# Editing a minibinder against a BlaI/MecI/CopY regulator

A phenylalanine stands out from one helix of this target, a BlaI/MecI/CopY family transcriptional regulator from a Bdellovibrionales bacterium. Leucines and valines lie nearby, with charged side chains around the edges. The starting design was a helical minibinder of 94 residues.

Target sequence: MAKASLGQQELEVLGLISDREPVSVREVAEAFAQSHGLARTTILTVMDRLRAKGYLSRKKSGGLFMYKTCQKKSQVLRHQVKDFVEKNLGGYVSPFLAYLSDEKVKLDEDELAELKRLIARYENDEQKEAGQ

Starting binder: QSLLDIVEIFIEIAEKKAKKDNSPETQEKIAAIFGFSLLILVNKIEKGEDKKKIKKILKLLIKLARKVFKNNPKLLKQLEPFFKYVESMLYSNQ

Here is the predicted structure of the unmutated complex.
């Protein structure tokens, strides 16, 4: 079963929260009320889904739930881009791609060599598919 | 520097493939090349490296994506949020 991917609304909401955390649902809803008409109930649903997926945590403060992100923007983006690549490559995800998205913040000489091998492997797959 | 050079090679590969073939299979592979490029850019942004070069490459990716996926709006719709997210990383304190 594929990991839960984030839609455009979820990514936009998560990005705003990451920039302003800690935030209440009301604060998020106000920010999106002026943009393309997201209803408060839609914001509640999106934030609840993000929390259920492990992207948000909340803590009660002064009688209100205040929300924070559980991961940095870069970590979120790596996971979502990896998911996108896997789905569009039909399972071409190499260990190197997973390595880039999950573990490596920096690429050293060995990782650079692996990236070059990935390019070569990808070009080989093109030759096989085209009947080359 | 070397990894950003590889992203430029990815862009060249994508342009060459798009010229030869606009089939859905080829467009999926070009989307994967864009995915690889985005992962590299995210890594470089986190390191705080050459933001000006990263911005130029991102603009090239966006331009090429809109050109290549003109007739495949589903792929373009999936890529656009990623472009916006990377842009937000470039213009934030991260």
């Amino acid at each position: 079963m594929a990991k839960a991917s984030l839609g455009q609304q979820e990514l936009e909401v998560l990005g705003l929260i990451s920039d302003r955390e800690p935030v209440s649902v009301r604060e998020v809803a106000e920010a999106f009320a002026q943009s393309h008409g997201l209803a408060r109930t839609t914001i509640l649903t999106v934030m609840d889904r993000l929390r259920a997926k492990g992207y948000l945590s909340r803590k009660k403060s002064g009688g209100l739930f205040m929300y924070k992100t559980c991961q940095k923007k870069s970590q979120v983006l790596r996971h979502q881009v990896k998911d996108f690549v896997e789905k569009n490559l039909g399972g071409y995800v190499s260990p190197f791609l997973a390595y880039l998205s999950d573990e490596k913040v920096k690429l050293d000489e060995d990782e650079l060599a692996e990236l070059k091998r990935l390019i070569a492997r990808y070009e080989n797959d093109e030759q096989k598919e085209a009947g080359q | 520097q070397s990894l950003l050079d590889i992203v430029e090679i990815f862009i060249e590969i994508a342009e060459k493939k798009a010229k030869k073939d606009n089939s859905p299979e080829t467009q999926e592979k070009i989307a994967a090349i864009f995915g690889f490029s985005l992962l590299i850019l995210v890594n470089k942004i986190e390191k705080g490296e050459d933001k000006k070069k990263i911005k130029k490459i991102l603009k090239l990716l966006i331009k090429l994506a809109r050109k290549v996926f003109k007739n495949n709006p589903k792929l373009l719709k999936q890529l656009e949020p990623f472009f916006k997210y990377v842009e937000s990383m470039l213009y934030s304190n991260q």

All structures and outcomes here were computed, and none was measured in an experiment. Each variant was built on the best design so far, called the reference, and compared with it. Edits always name binder residues.

## A31S

A31, in the binder's second helix, rested against that phenylalanine, the target's F84. Serine came out behind in the prediction, with no reliable binding pose. A hydroxyl may be a poor fit beside the nonpolar ring.

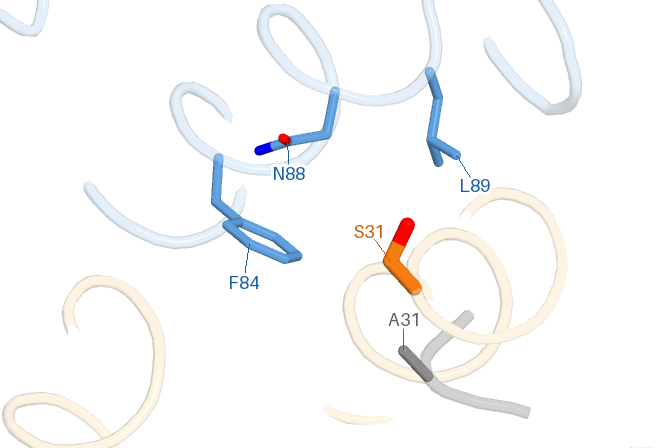
A31S near target F84, N88 and L89, with the old side chain in gray, the new one in orange and target residues in blue. The close-ups each come from a single predicted structure, whose polar contacts are dashed; the discussion ignores those that don't recur across predictions.

## L3V + I13G

In the first helix, L3 touched target L107 and I13 touched target I119. The calculation disfavored the pair and could not place it confidently. Both edits remove nonpolar surface, and glycine tends to loosen helices, but their effects cannot be separated.

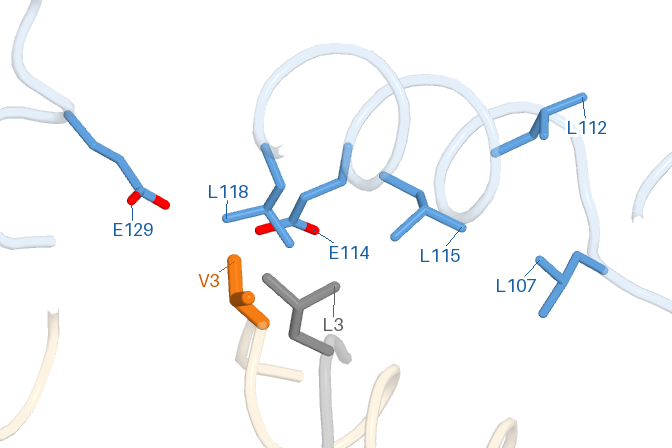
L3V with target L107, L112 and L115 among its neighbors.

## S88H

S88, in the fourth helix, made a hydrogen bond to target K73. The histidine variant was expected to be a weaker binder, and its pose was uncertain. The ring may be too bulky to reproduce serine's short-range bond.

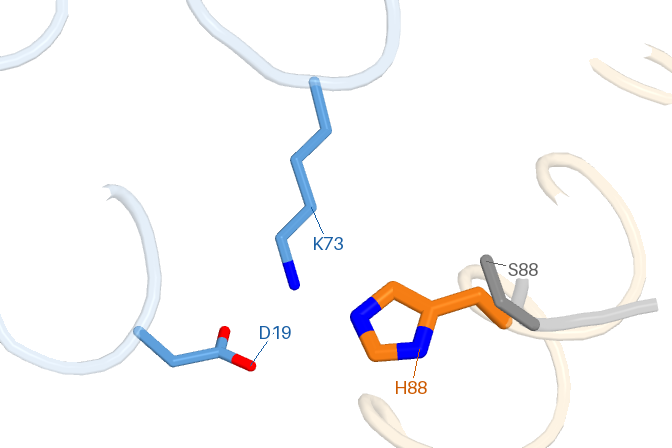
S88H beside target D19 and K73.

## K17L + L38V

K17, in the first helix, lay against target Y122 and formed a salt bridge with E126, while L38 in the second had no steady target contact. This variant fell behind in the prediction and lacked a dependable pose. Leucine cannot form the salt bridge, though valine's lower preference for helices could also have mattered.

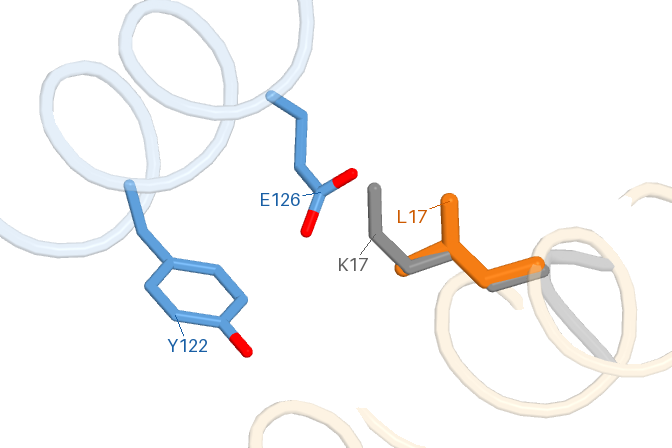
K17L near target Y122 and E126, with the variant laid onto the earlier design's pose.

## E46V + L75N

E46, in the second helix, hydrogen-bonded to target S74 and paired with R78. L75, in the fourth, leaned on target F84. The calculation disfavored the combination and left its placement unresolved. One edit removes a charge partner and the other puts an amide against an aromatic ring, so either could be responsible.

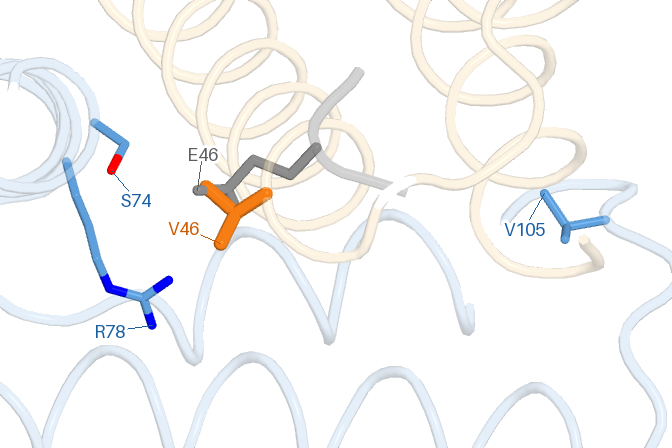
E46V with target S74, R78 and V105.

## K17A

Here K17, the partner of target Y122 and E126, was edited alone. Weaker binding was predicted, with no trustworthy pose. Neither alanine nor the earlier leucine carries a charge, which suggests that the salt bridge helped hold the starting arrangement.

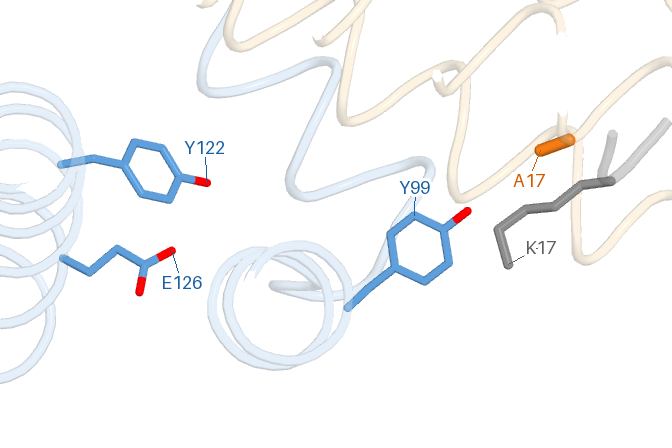
K17A with target Y99, Y122 and E126.

## A31S + A32Q

These adjacent alanines touched target F84 and L89, respectively. The double edit came out behind in the prediction, and no clear pose emerged. A31S had already been disfavored alone, so this says little about glutamine at position 32.

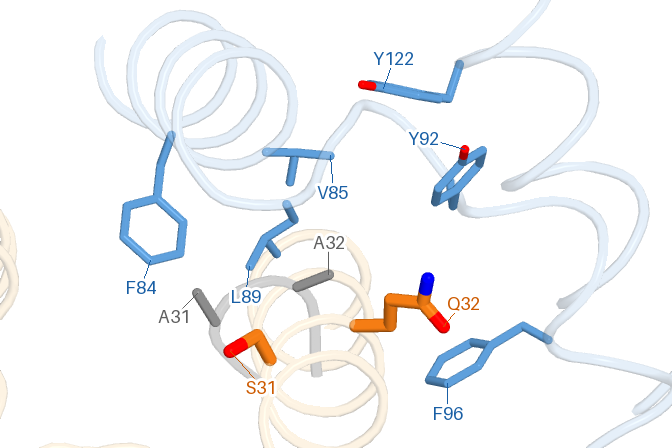
A32Q and A31S near target F84, V85, L89 and F96.

## L39F + L75I

L39, in the second helix, sat against target R78, V81 and L97, and L75 touched F84. The variant was expected to bind more weakly and could not be positioned reliably. Both edits keep nonpolar character, so shape may have been the problem, but no contacts are available to confirm it.

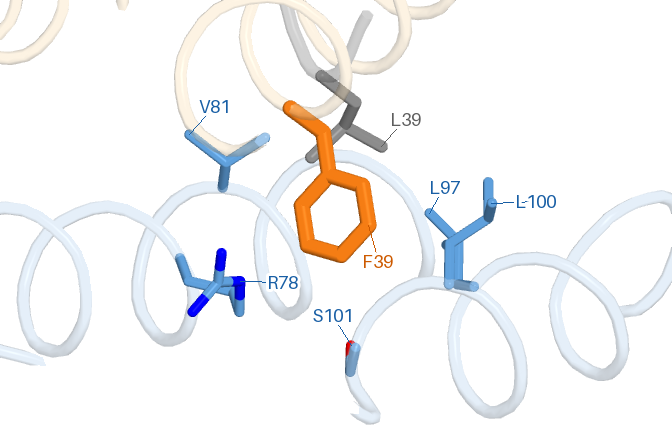
L39F among target R78, V81, L97, L100 and S101.

## M89Y

M89, in the fourth helix, lay along target K73 and S74. Tyrosine was disfavored by the calculation and gave no convincing pose. A flexible methionine may follow this surface more easily than a rigid ring.

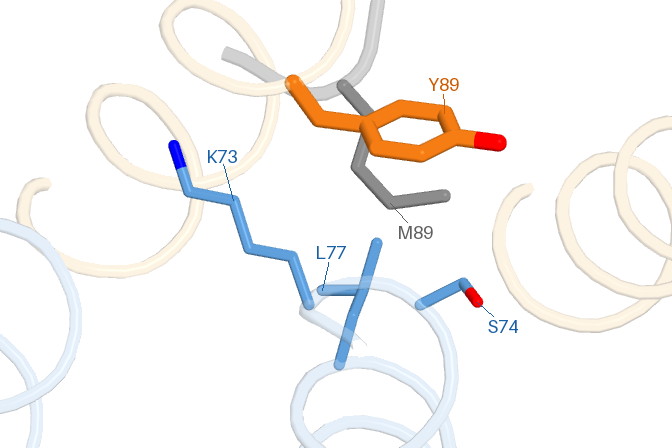
M89Y beside target K73, S74 and L77.

## A31Y + K84L

A31 contacted target F84, while the binder's K84, in the fourth helix, only grazed target Q8. The prediction put this pair behind, without a settled pose. Tyrosine may crowd a space that alanine fits, although K84L could have contributed.

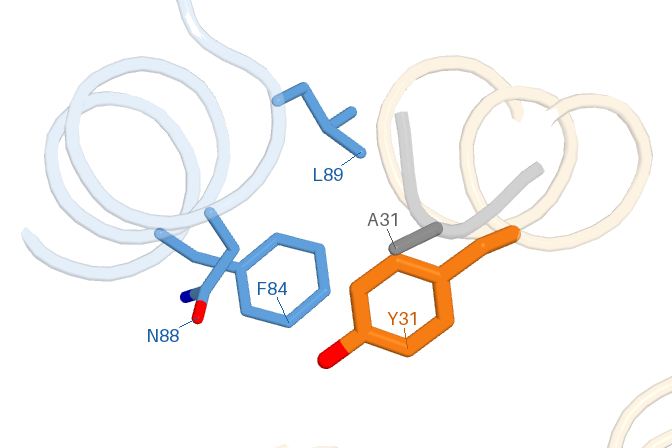
A31Y with target F84, N88 and L89.

## L3R

L3, near the binder's N-terminus, had a nonpolar contact with target L107. Arginine came out ahead in the prediction, and this variant became the reference.

R3 lay against target Y99, hydrogen-bonded to it and formed a salt bridge with E103. Elsewhere, binder F36 traded its contact with target L118 for one with L89. Arginine's long chain and charged tip probably suit a spot where an aromatic ring sits near an acidic loop.

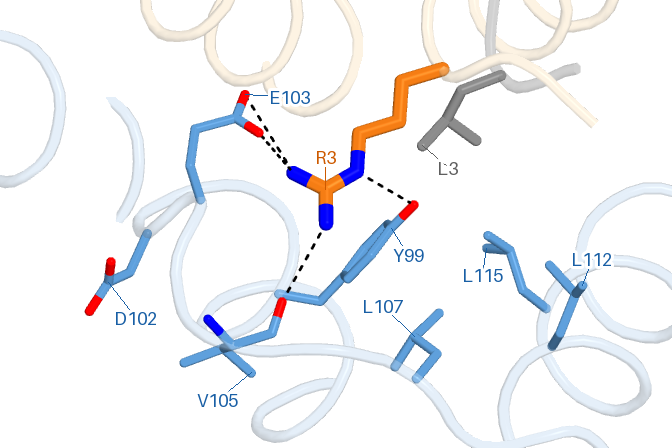
L3R with target Y99, D102, E103 and L107 among the surrounding residues.

## Y85F

In the new reference, Y85 of the fourth helix touched target L11, G15, K73 and L77. Removing its hydroxyl left the prediction about level, so the edit was not kept. F85 held those contacts and added V76, while binder S92 gained a hydrogen bond to target K73. The ring seems to do most of the work here.

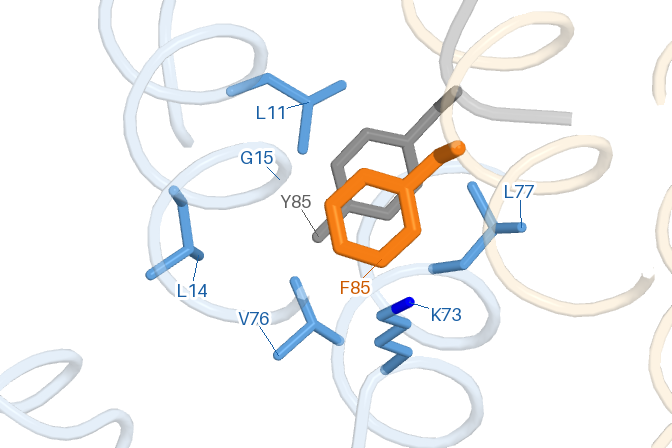
Y85F against target L11, G15, K73, V76 and L77.

## V42I + L75I

V42, in the second helix, contacted target S74 and L77, and L75 contacted F84. The calculation had no real preference, and the reference stayed. I42 also reached target R78 and binder A31 picked up N88, but I75 only brushed F84. Gains and losses may have canceled. The tolerance of L75I here casts some suspicion on L39F in the earlier pair, though the reference had changed.

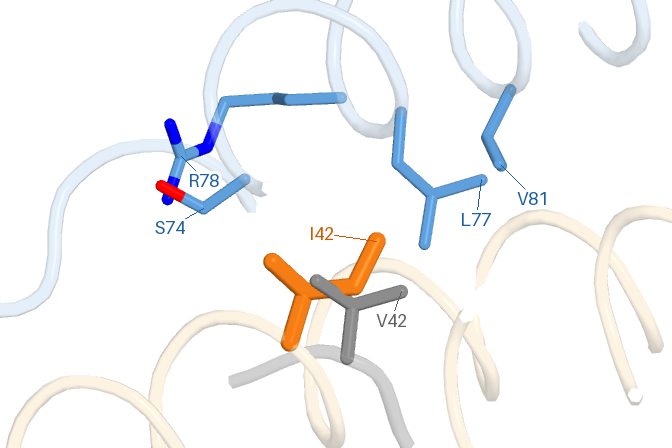
V42I with target S74, L77, R78 and V81.

## I40A + E46R

I40, in the second helix, rested on target L100, and E46 bonded to S74 and R78. This variant was expected to be a much weaker binder, and had no credible pose. It shrinks a nonpolar contact and puts a positive charge opposite target R78, and both changes could plausibly hurt.

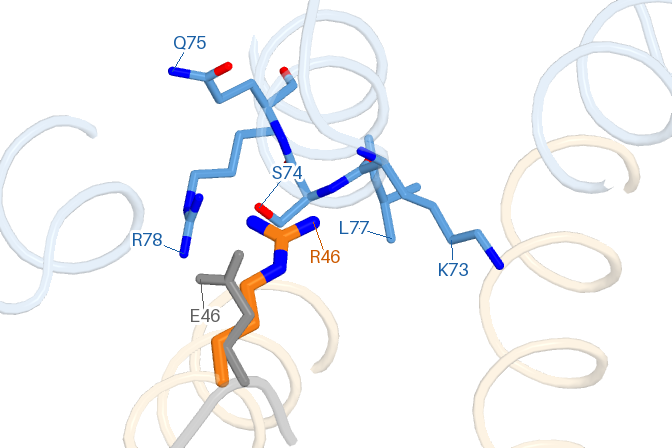
E46R near target S74 and R78, with the variant laid onto the earlier design's pose.

## S88H with R3 in place

S88 still hydrogen-bonded to target K73 in this reference. Histidine came out behind in the prediction, its pose again in doubt. The same result in both backgrounds supports a preference for the small hydroxyl.

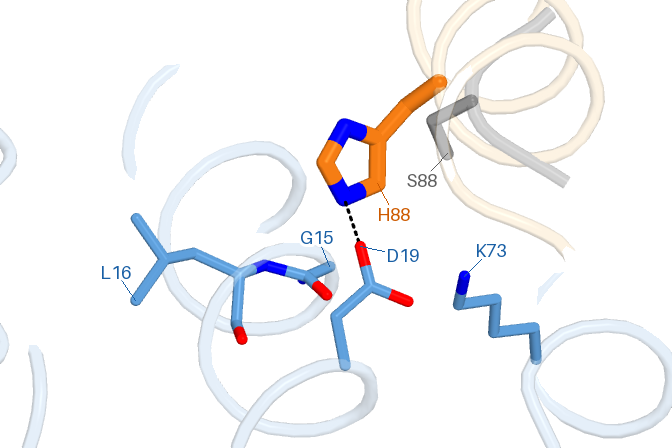
S88H with target G15, L16, D19 and K73.

## E46R + P81G

E46 held target S74 and R78, while P81 in the fourth helix touched Q8 and L11. The calculation disfavored the pair and found no firm placement. Every variant that replaced E46 lost ground, consistent with a useful salt bridge, but each carried a second edit. Here glycine also gave up proline's contact surface.

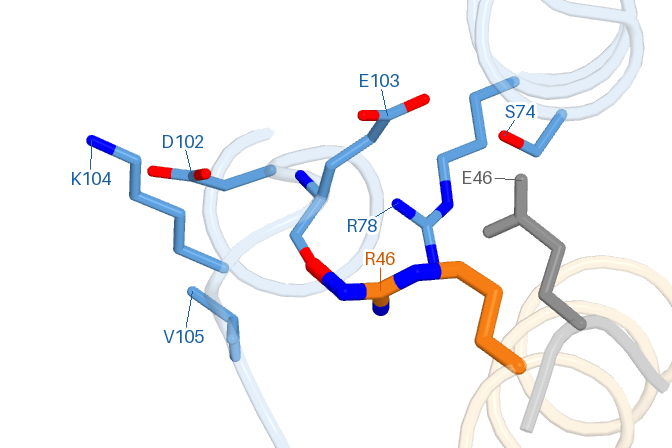
E46R with target S74, R78 and the loop from D102 to V105.

## R3V

R3 engaged target Y99 and E103. With valine, predicted binding weakened and the pose became unreliable. Like the original leucine, valine offers neither a charge nor side-chain hydrogen bonds, which supports a polar explanation for arginine's advantage.

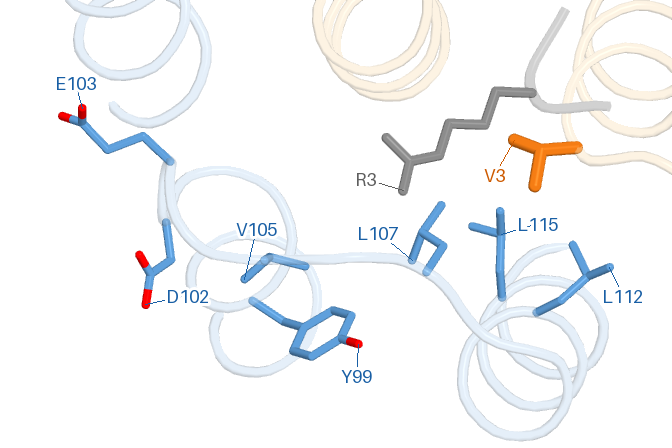
R3V near target Y99, D102, E103 and L107.

## K44L

K44, in the second helix, had no lasting contact with the target. The prediction was essentially unchanged, and the edit was dropped. L44 found no steady partner either, though binder Y85 gained a contact with target V76. The added nonpolar surface apparently had nothing to cover.

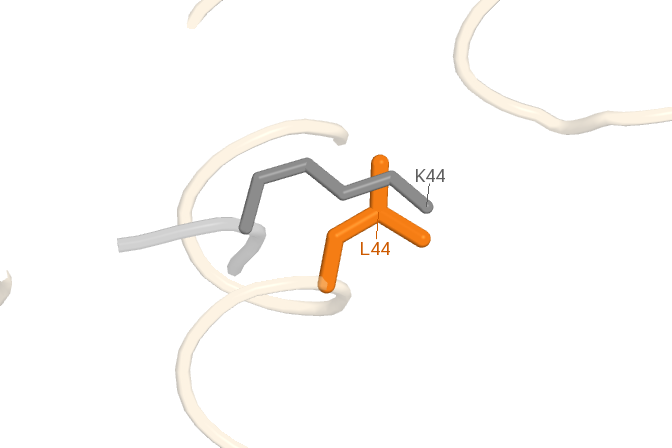
K44L, with no target residue close enough to be drawn.

## L39W + P81I

L39 touched target R78, V81 and L100, and P81 touched Q8 and L11. This variant came out far ahead in the prediction and became the reference.

W39 lay against target R78, V81 and L97 and hydrogen-bonded to the L97 backbone. I81 kept proline's contacts and added E12. Binder R3 gained a contact with target L100 and hydrogen bonds to the backbone of Y99 and D102. Meanwhile, binder N43 lost its bond to the L100 backbone, and F82 lost touch with L11.

Tryptophan has a ring NH that phenylalanine lacks, which might explain why the L39F pair fared differently. Isoleucine restores the backbone NH missing from proline and may steady the fourth helix. Neither edit was tried alone, so the credit belongs to the pair.

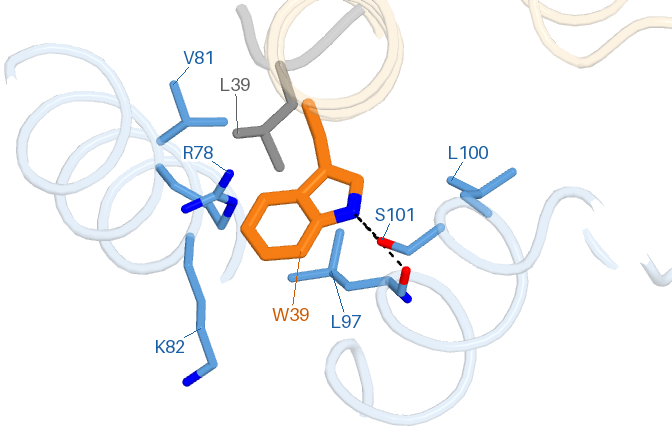
L39W among target R78, V81, K82, L97, L100 and S101.

## What this target wants

The best design carried L3R + L39W + P81I. It was expected to be a much stronger binder than the start, and its modelled interface was confident.

Final binder: QSRLDIVEIFIEIAEKKAKKDNSPETQEKIAAIFGFSLWILVNKIEKGEDKKKIKKILKLLIKLARKVFKNNPKLLKQLEIFFKYVESMLYSNQ

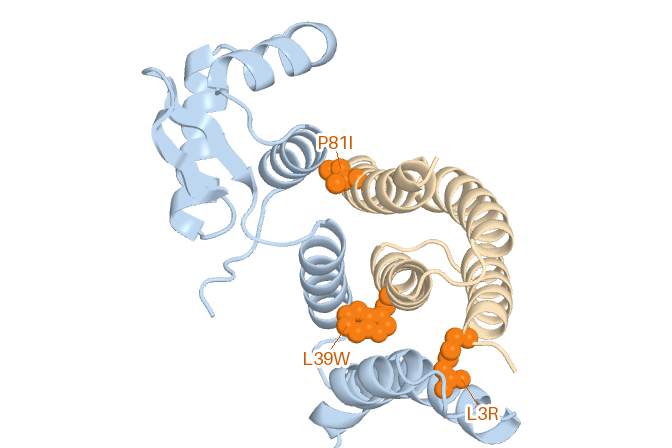
The whole final complex, with the target in pale blue, the binder in pale orange and side chains that differ from the start as orange spheres.

The predictions favor a nonpolar center built from the binder's second and fourth helices. A31, L75, L79 and F82 surround target F84, while F36 and I40 meet the patch around L100. Tryptophan at 39, by target V81 and L97, was favored together with isoleucine at 81, by Q8, L11 and E12. Position 85 accepted either tyrosine or phenylalanine against target L11 and L77.

At the edges, the predictions favor matched polar groups: arginine at 3 for the target's Y99 to E103 stretch, serine at 88 for K73, and probably glutamate at 46 for S74 and R78. Lysine at 17 seemed useful in the starting pose, but had no contact in the final interface.

The calculations argue against valine at 3, serine at 31, histidine at 88 and tyrosine at 89. From paired edits only, they also caution against a large ring at 31, phenylalanine at 39 and a positive charge at 46.